Engineer: What surface does the binder cover?

Analyst: A patch made mostly of two loop stretches on CDP-6-deoxy-L-threo-D-glycero-4-hexulose-3-dehydrase reductase, from Pseudomonadota. Every structure and binding change here is a computer prediction, with no laboratory measurement behind it.

Engineer: The target sequence is: MRVRLEPSGLGFDAEAGTTLLKSAEAAGIEMPSSCRNGTCRTCICHLVSGSIRHIIEWPGLSAEEKAEGWILPCVAEAQSDLTIDAPQTFSVF

The starting design, an 89-residue helical minibinder, is: SNYSKRDREIIDRIADLGEDIVYGGDKEKHIDEIFDLLRELSPEYADIFYKRAQNLVDDYREDPDDPQHRINIQNFAKYTLESMLEEQQ

Predicted starting complex, target first:
Amino acid sequence: MRVRLEPSGLGFDAEAGTTLLKSAEAAGIEMPSSCRNGTCRTCICHLVSGSIRHIIEWPGLSAEEKAEGWILPCVAEAQSDLTIDAPQTFSVF
Amino acid sequence: SNYSKRDREIIDRIADLGEDIVYGGDKEKHIDEIFDLLRELSPEYADIFYKRAQNLVDDYREDPDDPQHRINIQNFAKYTLESMLEEQQ
Repeated sequence: MRVRLEPSGLGFDAEAGTTLLKSAEAAGIEMPSSCRNGTCRTCICHLVSGSIRHIIEWPGLSAEEKAEGWILPCVAEAQSDLTIDAPQTFSVF
Repeated sequence: SNYSKRDREIIDRIADLGEDIVYGGDKEKHIDEIFDLLRELSPEYADIFYKRAQNLVDDYREDPDDPQHRINIQNFAKYTLESMLEEQQ
């Protein structure tokens, strides 16, 4: 599945069974992170289009934030092609 | 929601301690008290949140001069625990 990041224009392929954060890192894209277990919210970004699944019971998001499209890439898996508003992302190449 | 008033009181106390960690005080004492309070949560939450907090504190202890680690603990204390309670309502 293909992931497009705005406004950078960077993109990467989301692998099945792999988090968005790990898929981005494998493609040489650095996204904000710290705890990497869905707790601290440092990786928080906004899903513009597509669908994801959080792979833990209690991600550090309120019900309202989930409904508004906020996601935690460190514990999210893609379920479609995605467009994500993630202004603090960089290519490490 | 099955949230007890006791769990909400515990979360409120943890949030106050989390705020103090960023701005001063005896950070190790505040961290220790946060862990004590996490153990008092209802059993269905207590171990999960204790382990999640331990990861943040481990990062802090490996590099205590990086302010991001303290901010991460504060966000856990103020937002992550409260967000869980709101979702369960």

What does F49L+L56V+S83N do to the binder?

Analyst: It is predicted to be harmful. The swaps shrink two hydrophobic side chains in helix 3 and enlarge a polar one in helix 4. Neither the start nor this candidate has a reliable placement on the target, so contacts cannot explain it. The start remains the incumbent, our best design so far.

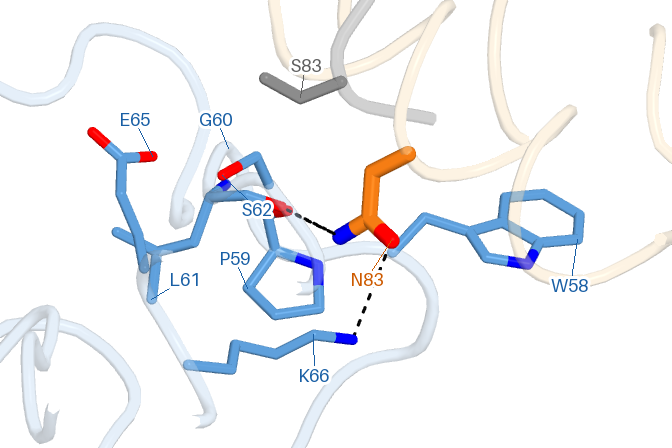
Binder swap S83N near target W58, P59 and L61, with the old side chain gray, the new one orange and target residues blue. These views use one predicted model apiece and draw its polar contacts as dashes; the text follows the consensus of the predictions, so the two can differ.

Engineer: What about Q68E+E87F, both in helix 4?

Analyst: Predicted binding is reduced. One swap adds a negative charge and the other trades one for an aromatic ring. The placement stays uncertain, leaving the cause unclear.

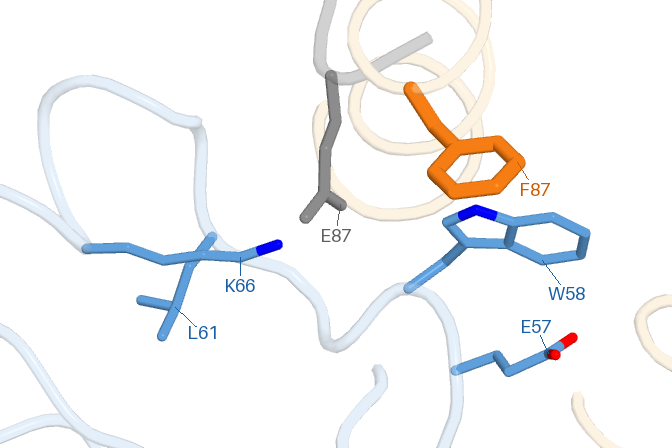
E87F with target E57, W58, L61 and K66.

Engineer: And K51D in helix 3?

Analyst: It scores below the incumbent. It reverses a charge, and aspartate suits helices less well than lysine, but there is still no dependable interface to interpret.

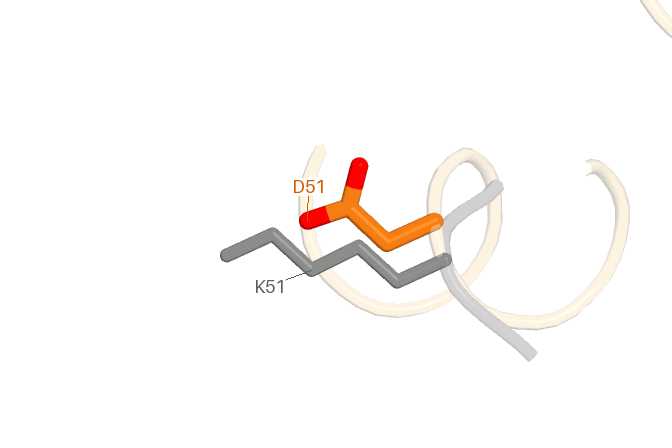
K51D, with no target residue near enough to draw.

Engineer: How does E87S fare?

Analyst: Predicted affinity rises, and it becomes the incumbent. The binder now has a credible position, with the backbone of S87, near the end of helix 4, hydrogen-bonding to target K66. Since that bond uses the backbone, the benefit may come from removing a long, charged side chain.

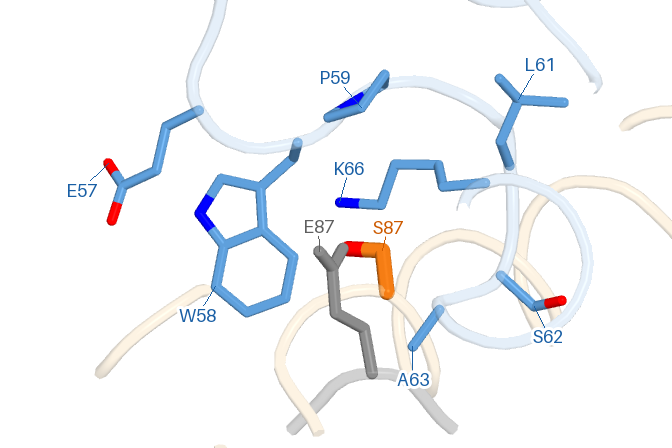
E87S with target E57, W58, L61 and K66.

Engineer: Next is N75L, in helix 4.

Analyst: It is predicted to be very harmful. N75 has no consistent contact with the target, yet with leucine there the binder's placement becomes uncertain. The contacts don't account for that, and we keep asparagine.

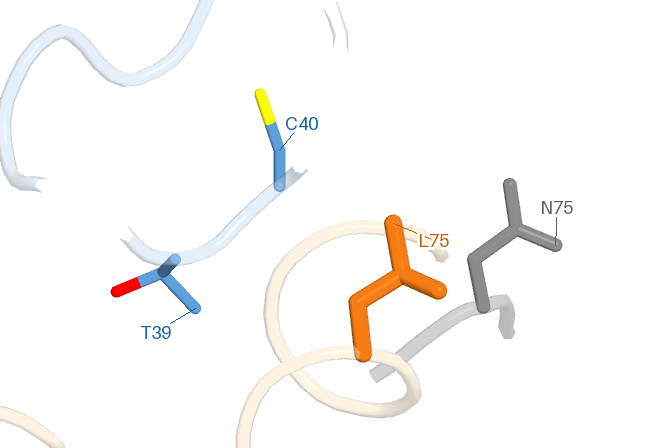
N75L beside target T39 and C40.

Engineer: What does Q88M do at the binder's tail?

Analyst: It is predicted to impair binding. Q88 hydrogen-bonds to the backbone of target E57 and rests against W58. Methionine lacks the amide, so losing that bond may be why the binder no longer settles clearly.

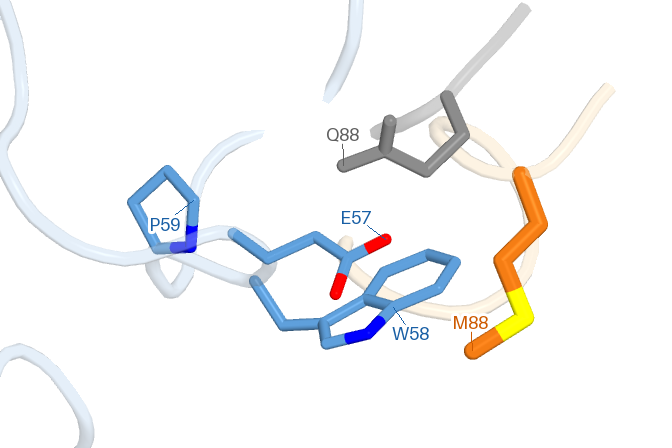
Q88M with target E57, W58 and P59.

Engineer: What about Y45M+F49L in helix 3?

Analyst: Predicted affinity falls sharply. Both binder rings lie against target W58, and with flexible, nonaromatic replacements no trustworthy arrangement emerges. This incumbent may depend on that aromatic contact, though the two swaps can't be separated here.

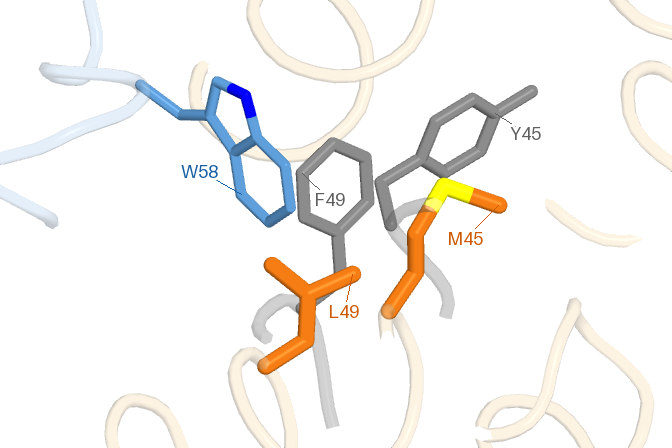
Y45M+F49L around target W58.

Engineer: And H69K+N75L+T80P, all in helix 4?

Analyst: Predicted binding is improved, and all three carry forward. The binder shifts on the target. L75 now touches target C40, a good partner for a hydrophobic side chain. P80 gives up threonine's hydrogen bond to the T39 backbone and its contact with R41, and sits against T39 and G60. Position 69 stays off the interface.

Elsewhere, binder Y79 gains contact with target R41 and G60, and S83 bonds to the L61 backbone, while I48 leaves W58 and R52 leaves T39. N75L loses on its own, so its value seems to depend on its companions. Proline can bend a helix and might drive the shift, but no candidate isolates it.

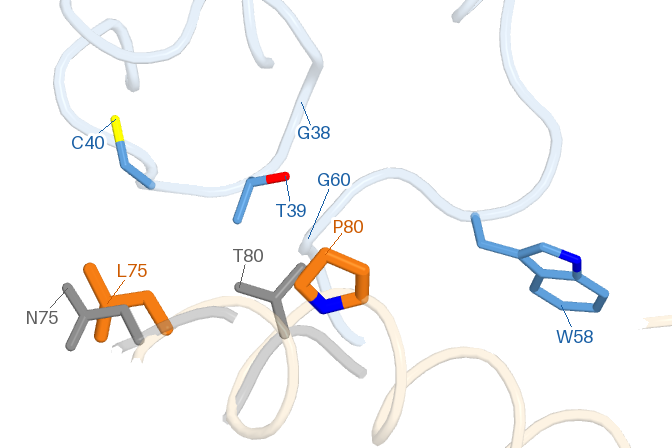
T80P and N75L with target T39, C40 and G60, the old binder overlaid on the new pose.

Engineer: How does N72D+S83T, in the same helix, compare?

Analyst: It scores below the incumbent. D72 keeps asparagine's hydrogen bond to target S34 and adds contact with C40. S83 bonds to the backbones of target P59 and L61, whereas T83 keeps only the P59 bond and touches W58. Binder S87 loses its contact with W58. Either the new charge or threonine's extra methyl could be responsible.

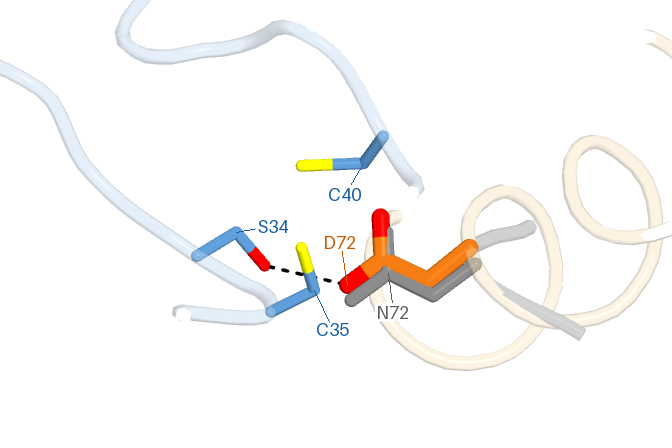
N72D with target S34, C35 and C40.

Engineer: What happens with L75K+E86A?

Analyst: The pair is predicted to be harmful. K75 still touches target C40 and adds a hydrogen bond to its backbone. But E86 lies against target S62 and bonds to the A63 backbone, and alanine does neither. That loss, or the cost of partly burying lysine's charge, may outweigh the new bond.

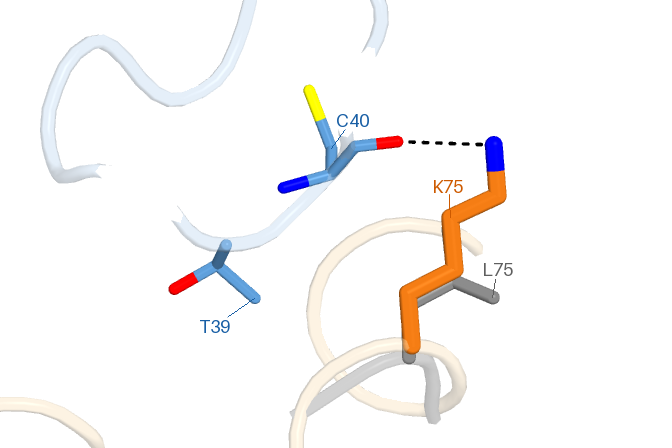
L75K beside target T39 and C40.

Engineer: And K29R+N72D?

Analyst: Predicted affinity falls. Position 29, in helix 2, has no lasting target contact either way. D72 again bonds to target S34 and touches C40, while binder S87 exchanges packing against W58 for a hydrogen bond. Both candidates with D72 lose, hinting that a neutral amide fits better, although each carries a second swap.

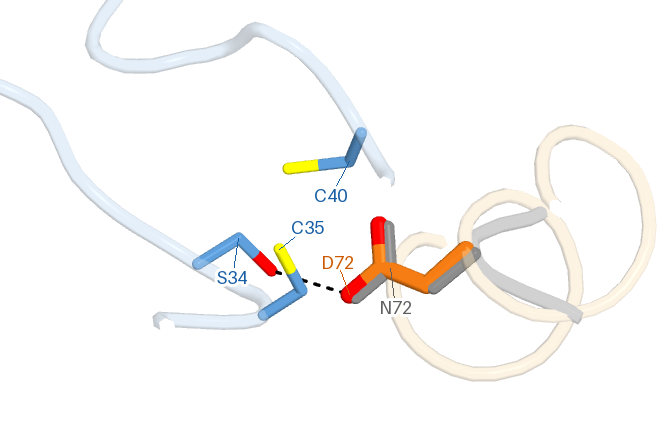
N72D near target S34, C35 and C40.

Engineer: What about Y45M alone?

Analyst: Predicted binding is greatly reduced. Y45 rests against target W58, and with methionine the binder has no well-defined position. In this incumbent, tyrosine's broad ring appears to be an important support.

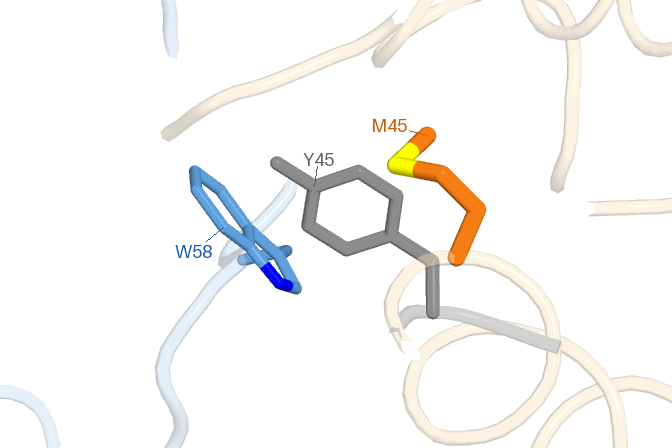
Y45M at target W58, the variant overlaid on the earlier design's pose.

Engineer: How does K27H+F49L do?

Analyst: It is predicted to be helpful and becomes the incumbent. Position 27, in helix 2, stays clear of the target. L49 keeps phenylalanine's contact with target W58, binder I48 and S83 now touch that ring too, and S87 switches from packing to hydrogen-bonding with it. The smaller leucine may let its neighbours close in. Still, F49L also appears in losing candidates, and K27H may contribute here.

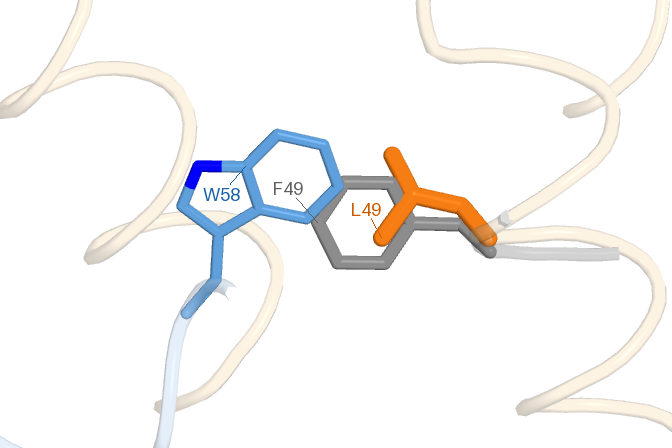
F49L beside target W58.

Engineer: And S4L+D7Y+Y45M?

Analyst: This is predicted to improve binding, so all three are kept. Positions 4 and 7, in helix 1, have no regular target contact before or after. M45 takes over tyrosine's contact with target W58, and binder I48 also reaches E57. Methionine fares badly in earlier backgrounds, so perhaps the rearranged packing around W58 now accommodates it, or the helix 1 swaps help indirectly. The contacts don't settle which.

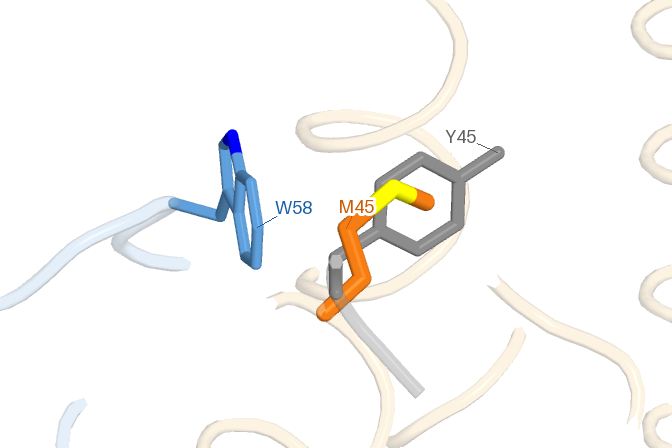
Y45M beside target W58.

Engineer: What is the result of M45D+F76E+E86K?

Analyst: Predicted affinity drops steeply, and the placement becomes unreliable. M45 against target W58 and F76 against T39 both turn into acids, which are costly to bury. E86 touches target S62 and A63 and bonds to the A63 backbone, probably accepting a hydrogen bond as lysine's side chain cannot. Any of the three could do the damage.

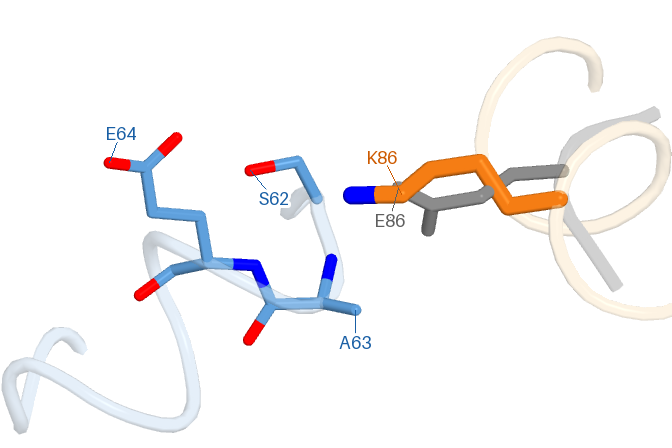
E86K with target S62, A63 and E64, the variant overlaid on the earlier design's pose.

Engineer: And L56S+N72L+E86N?

Analyst: It scores far below the incumbent, with no convincing binding arrangement. Serine removes most of the bulk that L56 sets against target T39. Leucine cannot make N72's hydrogen bond to target S34, and asparagine has less reach than E86 toward S62 and A63. The blame can't be apportioned.

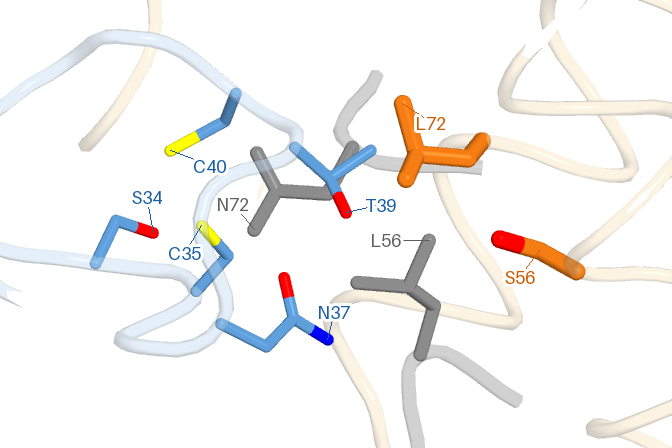
N72L and L56S with target S34, N37, T39 and C40.

Engineer: Which design is best overall?

Analyst: The one carrying S4L+D7Y+K27H+Y45M+F49L+H69K+N75L+T80P+E87S. Its predicted binding is far better than the start's, and its interface is modelled with confidence.

Its sequence is: SNYLKRYREIIDRIADLGEDIVYGGDHEKHIDEIFDLLRELSPEMADILYKRAQNLVDDYREDPDDPQKRINIQLFAKYPLESMLESQQ

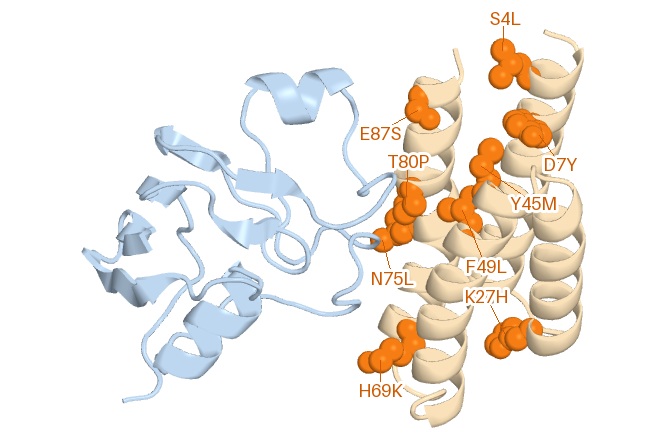
The whole final complex, with the target pale blue, the binder pale orange and side chains that differ from the start as orange spheres.

Engineer: So what does this target want from a binder?

Analyst: The predictions favor helices 3 and 4 enclosing target W58 with hydrophobic side chains, here M45, I48, L49 and M84, alongside small polar S83 and S87. On the other loop, they favor binder L56, F76 and P80 against target T39, L75 against C40, and Y79 across R41 and G60.

Polar groups anchor that packing. Binder R52 bonds to the backbones of target N37, G38, E57 and W58, bridging both loops, though no swap tests it. A neutral N72 pairs with target S34, S83 with the P59 backbone, and E86 with the A63 backbone.

The predictions argue against acids at binder positions 45, 72 and 76, lysine at 75, a small polar residue at 56, and replacing E86, though all that evidence comes from combined swaps. They also discourage judging a swap outside its setting: Y45M and N75L each lose heavily alone, yet both belong to the best design.